# A helical minibinder against an HNH endonuclease family protein

The target belongs to the HNH endonuclease family, and the sequence shown may be a single domain of it. The binding site lies toward its C-terminus, where strands bearing hydrophobic and charged side chains adjoin a short helix and loops.

Target: METYLNDEIWKDVEGYEGLYLVSNKGRICRILKGRSDVNGYNTITLCDGNGGYKDAKVHRLVAQAFIPNPHNYPIINHKDECPGNNHVENLEWCTYSYNINYGNANKSRAEKQYKAIYGINIDTKEIIEFSSLTEARKHGFNHKAISMCLRGHSKKSQGYYWFYKE

Starting binder, 70 residues: MTYKELFDIFLEILYEFKKSSPKELKGKNSKKNLAYAKEMKELEKRGDLKKMEEFVAKRRKELNEMLKKQ

The predicted pose of the binder on its target:
């Protein structure tokens, strides 16, 4: 019943809609958007007010706050397989085995591994094409660095800009 | 502007398309980027710097339009 006695009302700060909220009790909140990690998970840095900080995955923060975990499962599954969708209804506590085998997870990783790619040489402008990251690795390219380029986290690797064909 | 400078700008535009495309456009823009790169190389072979400048300007305009919708 105490939850029905909360009379704090939050509204957008005029001119800062979607960024800051102000309450009728004189408090200010900033809406934090976070950042994507290399795997697409939304990550935020939390500060403890004493000079310490910690990076946290937003899906874990949401699940810990809103989803009971009586079996103490170690990780969270995204039901729509979109790592950035952290609405509580899209999250569930699960085992590693469940998560690895869920929906198209293994298929999606395999598909990315075998997706055709191309590189554009920064100096010569020549285009090279590979049927997969594995094929590029066989030709002496650093597949982890290429993967960073393909996901948009790096501009170039080994003198090339890298792209998926499709 | 030199051919090299123009090509460098072009590559930055392609990178930004890759980085900033929304999920539903990533595949489409990936295919377009390859076609654009091949066309840019053909324009360079012909030595038509003015057409290359126009081609790059059009790609920049398309990028800016995509970014405005986000």
């Amino acid at each position: 019943m105490e939850t029905y006695l909360n009379d704090e009302i939050w509204k957008d700060v005029e001119g800062y809609e979607g960024l800051y909220l102000v309450s009728n009790k004189g408090r200010i909140c900033r809406i934090l958007k976070g950042r994507s990690d290399v795997n697409g998970y939304n990550t935020i840095t939390l500060c403890d007010g004493n000079g310490g900080y910690k990076d946290a995955k937003v899906h874990r923060l949401v699940a810990q706050a809103f989803i009971p975990n009586p079996h103490n499962y170690p990780i969270i599954n995204h039901k729509d397989e979109c790592p950035g969708n952290n609405h509580v209804e899209n999250l569930e506590w699960c085992t590693y085995s469940y998560n690895i085998n869920y929906g198209n997870a293994n298929k999606s990783r395999a598909e990315k591994q075998y997706k055709a790619i191309y590189g554009i040489n920064i100096d010569t402008k020549e285009i090279i094409e590979f049927s997969s990251l594995t094929e590029a690795r066989k030709h002496g390219f650093n597949h982890k660095a290429i993967s960073m380029c393909l996901r948009g986290h790096s501009k170039k690797s080994q003198g090339y800009y890298w792209f998926y064909k499709e | 502007m030199t051919y090299k400078e123009l090509f460098d700008i072009f590559l930055e535009i392609l990178y930004e398309f890759k980085k900033s495309s929304p999920k539903e456009l990533k595949g489409k823009n990936s295919k377009k980027n390859l076609a654009y790169a091949k066309e840019m190389k053909e324009l360079e072979k012909r030595g038509d710097l003015k057409k290359m400048e126009e081609f790059v300007a059009k790609r920049r305009k398309e990028l800016n339009e995509m970014l405005k919708k986000q």

Binder helix 1 runs across the target's Ile120, Tyr161 and Phe163 toward the loop around Gly152, while helix 2 meets Tyr118, Lys165 and Glu166. All structures and binding effects described here are computed, not measured. Each step makes one change to the current lead, the best design so far, and is judged against it.

## Helix 1 beside target Lys155

The first step, E12A, is predicted to weaken binding. The binder's Glu12 lies against target Lys155, forms a salt bridge with it and hydrogen-bonds to Tyr161. Alanine keeps no stable contact, so lost charge, lost bulk or both could be responsible. Glu12 stays.

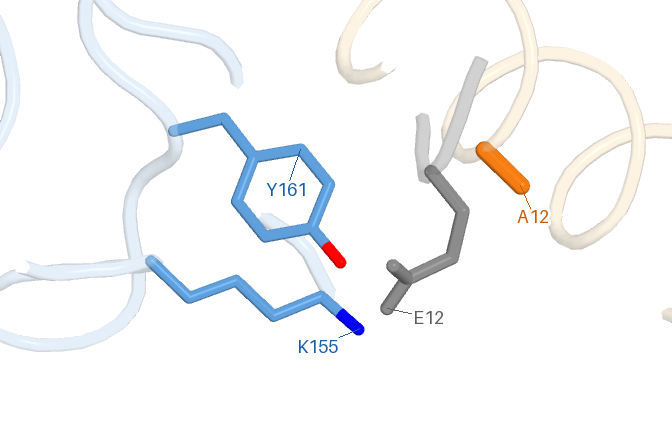
E12A beside target Lys155 and Tyr161, with the old side chain gray, the new one orange and target residues blue. Only one of the repeated predictions is pictured each time, with dashes for its possible hydrogen bonds; the text goes by what most predictions agree on, which may be fewer bonds.

## Helix 2 at target Tyr118

With L34F, predicted affinity rises sharply. The binder's Leu34 touches target Tyr118 and Lys165; phenylalanine retains both and reaches Glu129, though a backbone hydrogen bond to Tyr118 disappears. The broad ring probably covers this surface more fully. Elsewhere, binder Lys38 loses its salt bridge to Glu129, while binder Asp8 gains one to Lys125 and Lys41 bonds to the target backbone at Thr124. This design becomes the current lead.

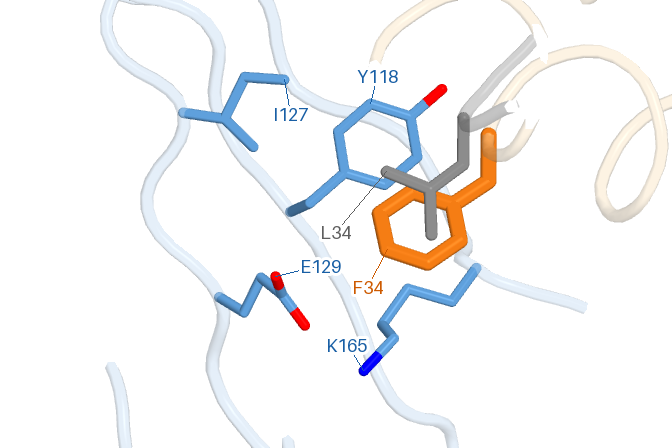
L34F with target Tyr118, Ile127, Glu129 and Lys165.

## Helix 1 near the Gly152 loop

K18Q is expected to help. The binder's Lys18 hydrogen-bonds to the target backbone at Cys149 and Trp162. Glutamine preserves these bonds, adds the backbone of Tyr164 and still rests against Leu150 and Phe163. Its neutral amide can both donate and accept hydrogen bonds, which plausibly suits exposed backbone better than lysine does. Binder Tyr15 and Lys19 also settle against Gly152. Gln18 joins Phe34 in the current lead.

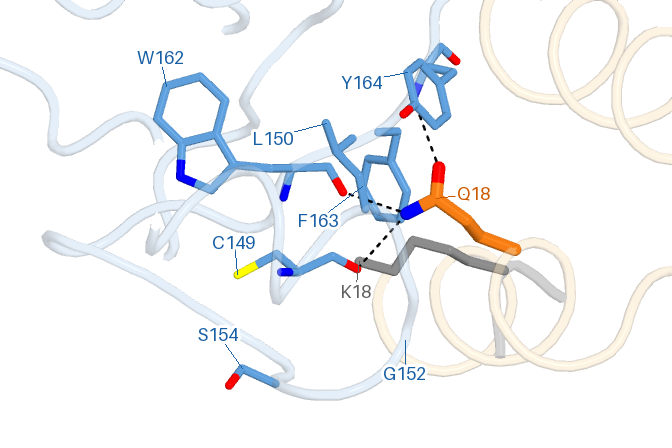
K18Q among target Cys149, Leu150, Trp162, Phe163 and Tyr164.

Next door, K19Y is predicted to be very harmful. Tyrosine touches target Gly152 just as lysine does, although binder Gln18 loses contact with Leu150. So small a difference hardly explains the outcome; the missing charge or the rigid ring may matter. Lys19 is retained.

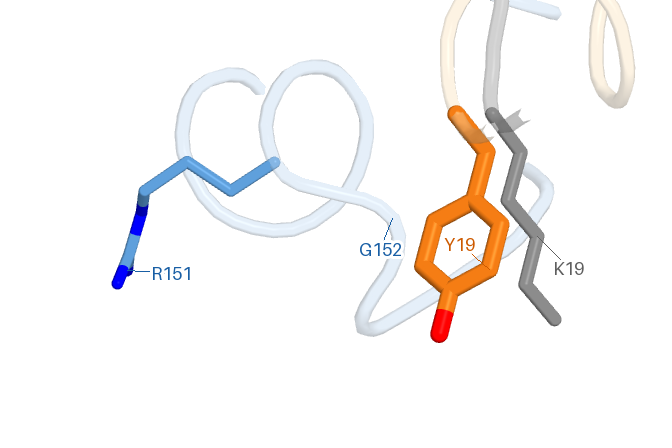
K19Y near target Arg151 and Gly152.

## The Tyr118 patch and the faces of both helices

F34M is inferior by the score. Methionine keeps the ring's target partners, adds Ile127 and restores the backbone bond to Tyr118, but the binder's Asp8 salt bridge is lost, as are the contacts of Gln18 with Leu150 and Lys31 with Glu166. A flexible chain may seat the binder less firmly than a flat ring. Phe34 remains.

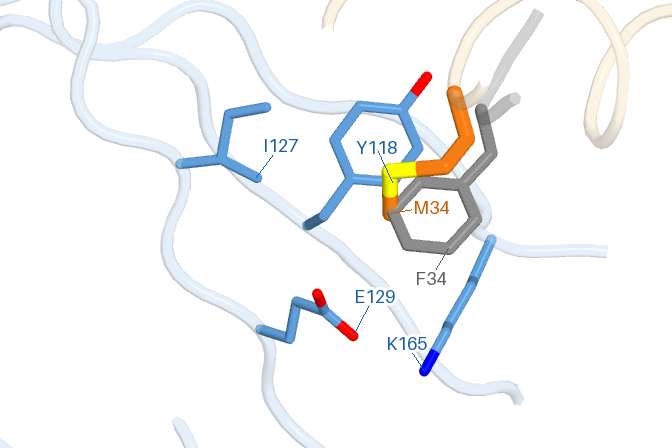
F34M with target Tyr118, Ile127, Glu129 and Lys165.

Y15W leaves predicted affinity about level. Like the binder's Tyr15, tryptophan lies against target Gly152, Ser154, Lys155 and Tyr161, with its hydrogen bond moving from the backbone of Gly152 to that of Ser154. The exchange seems even, and tyrosine stays.

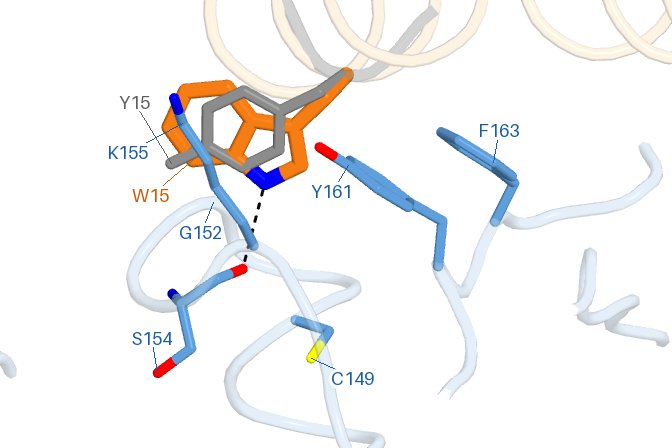
Y15W beside target Gly152, Ser154, Lys155 and Tyr161.

K31Q is predicted to be harmless, but brings no gain and is not kept. Both side chains lean on target Glu166, suggesting that the positive charge of binder Lys31 contributes little.

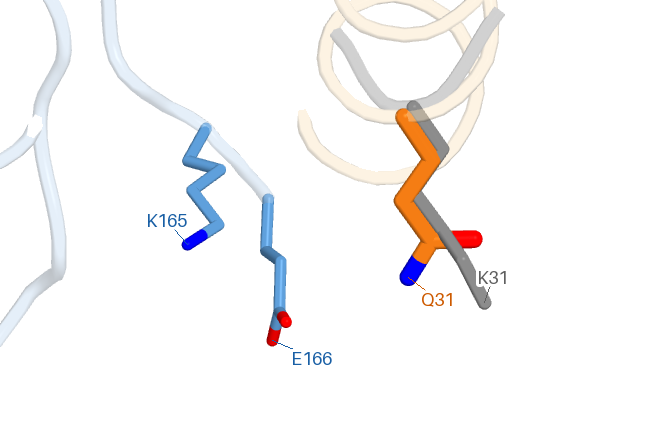
K31Q near target Lys165 and Glu166.

Y15V makes no appreciable difference to predicted binding. Valine gives up the target loop contacts and the hydrogen bond, touching just Tyr161 and Phe163. Hydrophobic contact with these rings may compensate, with Tyr161 the partner common to tyrosine, tryptophan and valine. The current lead keeps Tyr15.

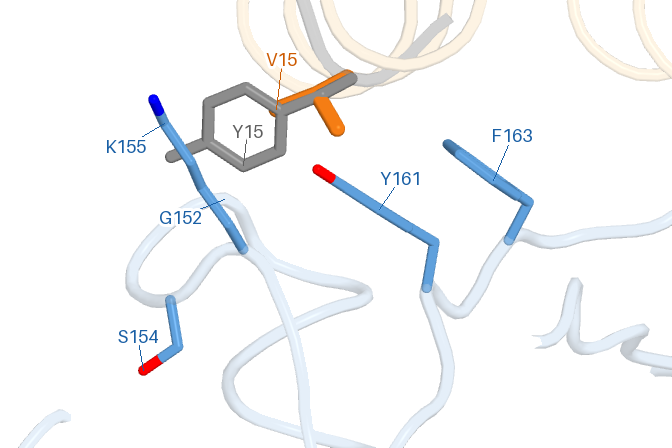
Y15V with the target's Gly152 loop, Tyr161 and Phe163.

K41F is about equal by the score and is not adopted. The binder's Lys41 bonds to the target backbone at Thr124 and touches Lys125; phenylalanine loses the bond but lies along Lys125 and Glu126. Binder Phe7 gains contact with Ile120 as Asp8 loses its salt bridge, so gains and losses may cancel.

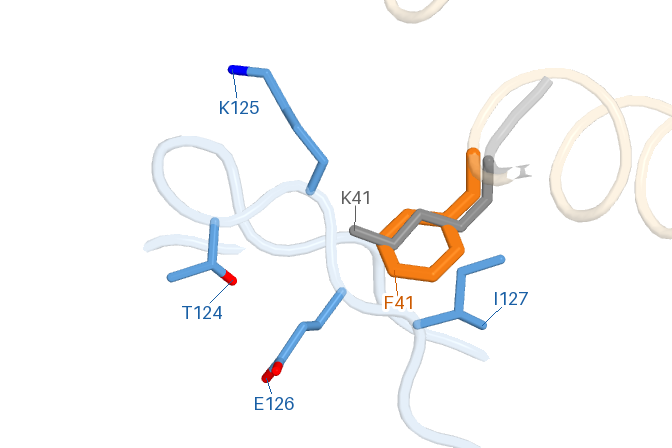
K41F beside target Thr124, Lys125, Glu126 and Ile127.

## Helix 1 from Gly152 to Ile120

K19R is expected neither to help nor to hurt. Arginine preserves the contact with target Gly152 and, like lysine, is long, flexible and positive, which may be why it is tolerated. Lys19 stays.

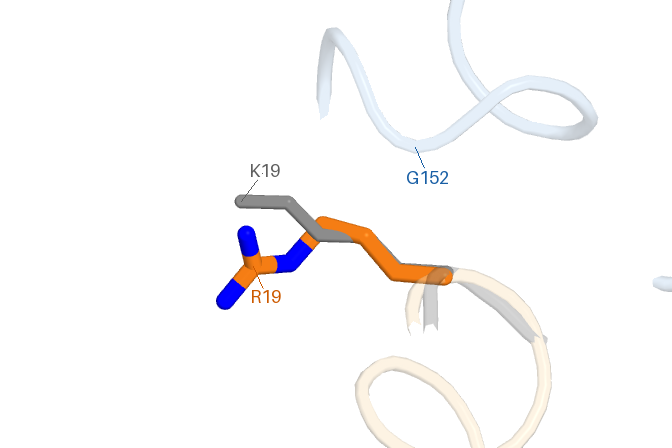
K19R at target Gly152, with the old binder superimposed on the new pose.

Reversing that charge with K19E makes predicted affinity fall steeply. Glutamate only grazes target Gly152. Although binder Gln18 gains a bond to the backbone of Leu150, Asp8 loses its salt bridge and Glu12 its close fit to Lys155 and bond to Tyr161. Helix 1 seems to sit differently without the positive side chain, though binder Lys19 has no salt bridge to account for this. The change is dropped.

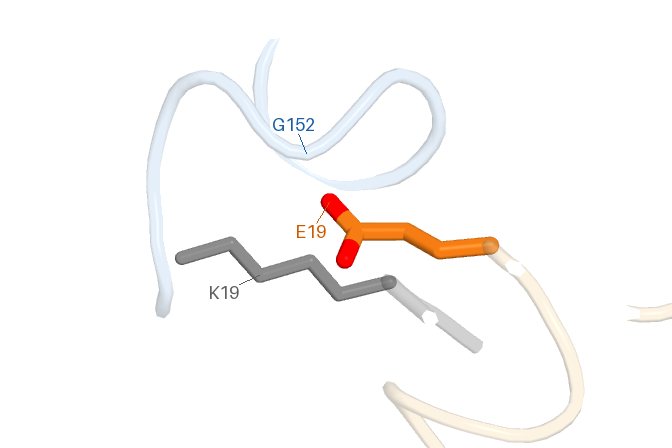
K19E near target Gly152.

E12L is predicted to be essentially neutral. Leucine cannot make the binder glutamate's salt bridge or hydrogen bond, yet it touches both target Lys155 and Tyr161. Given the earlier alanine result, reaching these residues appears to matter more than charge. Glu12 is retained.

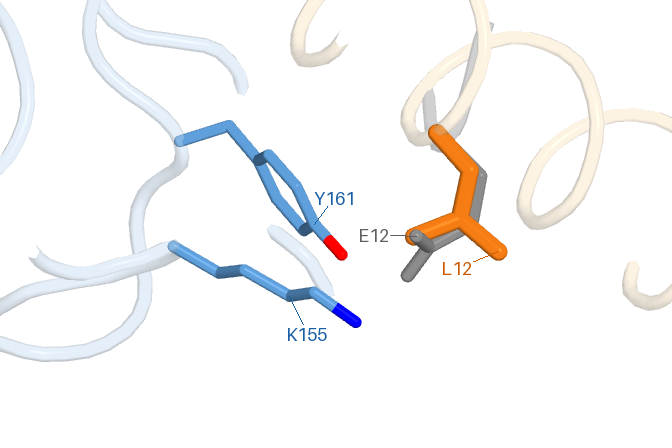
E12L against target Lys155 and Tyr161.

L11A is expected to hurt. The binder's Leu11 spans target Ile120 and Tyr161, whereas alanine reaches only Tyr161. Hydrogen bonds rearrange around binder Asp8, Glu12 and Tyr15, and the Asp8 salt bridge disappears. The new bonds apparently cannot make up for these losses and the uncovered hydrophobic surface, so leucine stays.

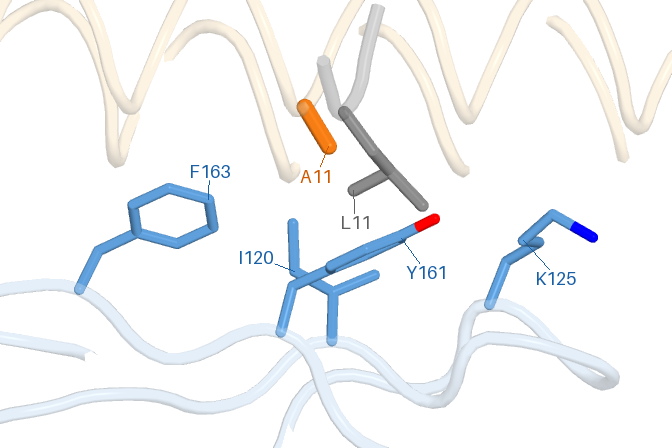
L11A with target Ile120, Lys125, Tyr161 and Phe163.

## The rim at Glu166 and the backbone near Tyr164

K31E has little predicted effect and is not carried forward. Glutamate keeps the contact with target Glu166 despite bringing like charges together. Since positive, neutral and negative side chains fare alike, this binder position is probably exposed enough for water to screen its charge.

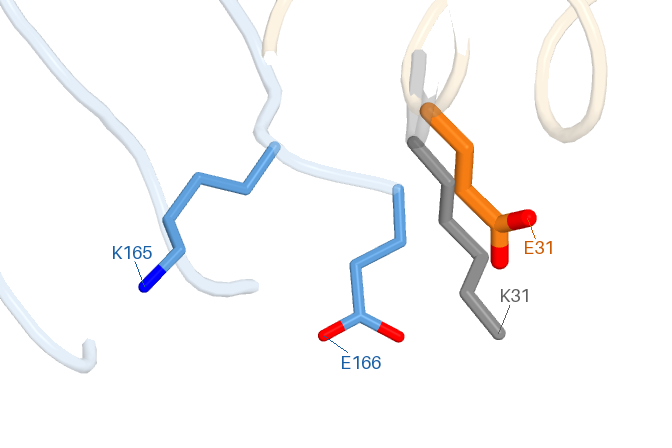
K31E near target Lys165 and Glu166.

Predicted binding weakens with Q18E. Glutamate is nearly the shape of the binder's Gln18, yet it loses the bonds to the target backbone at Cys149, Trp162 and Tyr164 and touches only Phe163. Unlike glutamine and lysine, a carboxylate cannot donate hydrogen bonds to backbone carbonyls, the likely reason for the decline. Gln18 stays.

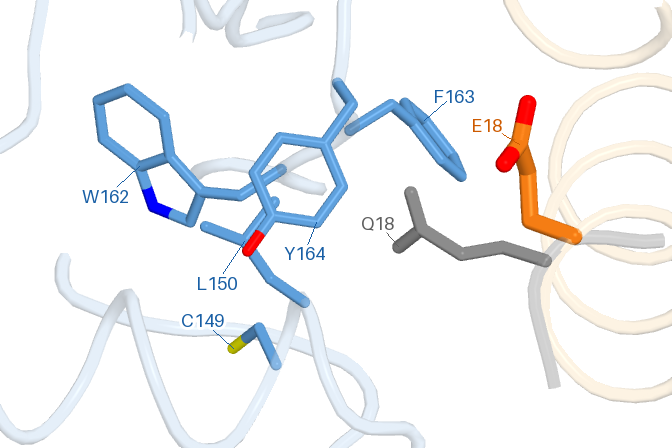
Q18E among target Cys149, Leu150, Trp162, Phe163 and Tyr164.

K19P is predicted to weaken binding greatly. Proline touches target Tyr164 instead of Gly152. Binder Ala37 gains contact with Tyr118, while Glu12 loses its close fit to Lys155 and bond to Tyr161. Proline may distort helix 1, and like tyrosine and glutamate it removes the positive charge. Lys19 remains.

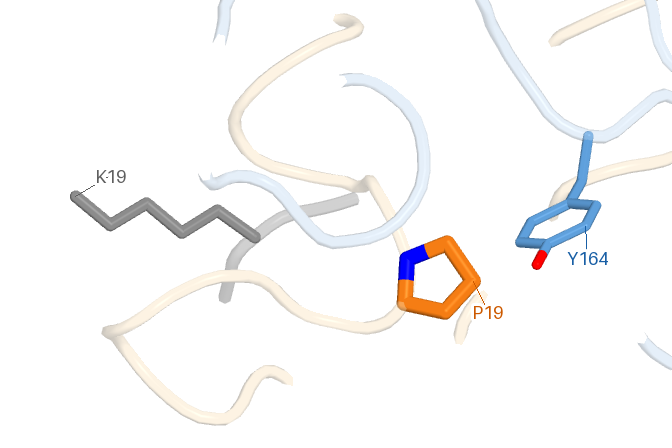
K19P near target Tyr164, with the old binder superimposed on the new pose.

## The interface as a whole

The best design carries L34F and K18Q. It is far superior to the starting binder by the score, and its interface is modelled with confidence.

Final binder: MTYKELFDIFLEILYEFQKSSPKELKGKNSKKNFAYAKEMKELEKRGDLKKMEEFVAKRRKELNEMLKKQ

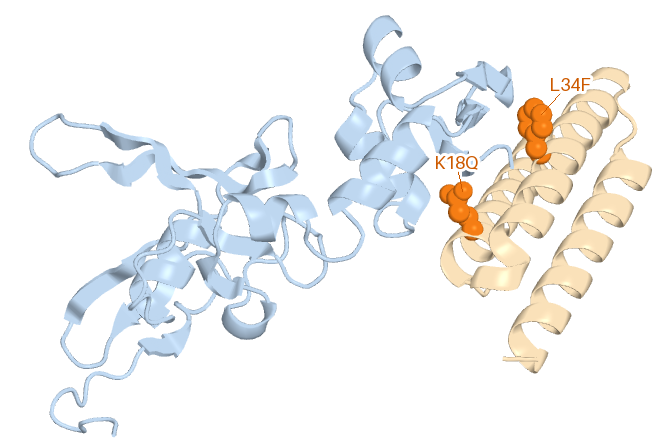
The whole complex, with the target pale blue, the binder pale orange and side chains that differ from the start shown as orange spheres.

The predictions favor an aromatic ring at binder position 34, over target Tyr118, Glu129 and Lys165, and a neutral amide at 18 to hydrogen-bond with exposed target backbone. They favor a substantial hydrophobic side chain at 11, bridging Ile120 and Tyr161, and one at 12 long enough to reach Lys155 and Tyr161, whether charged or not. At 19 they favor lysine or arginine, for reasons the contacts leave unclear.

Binder positions 15, 31 and 41 tolerate the changes tried. The predictions argue against alanine at 11 or 12, glutamate at 18, a flexible chain in place of the ring at 34 and, most strongly, tyrosine, glutamate or proline at 19.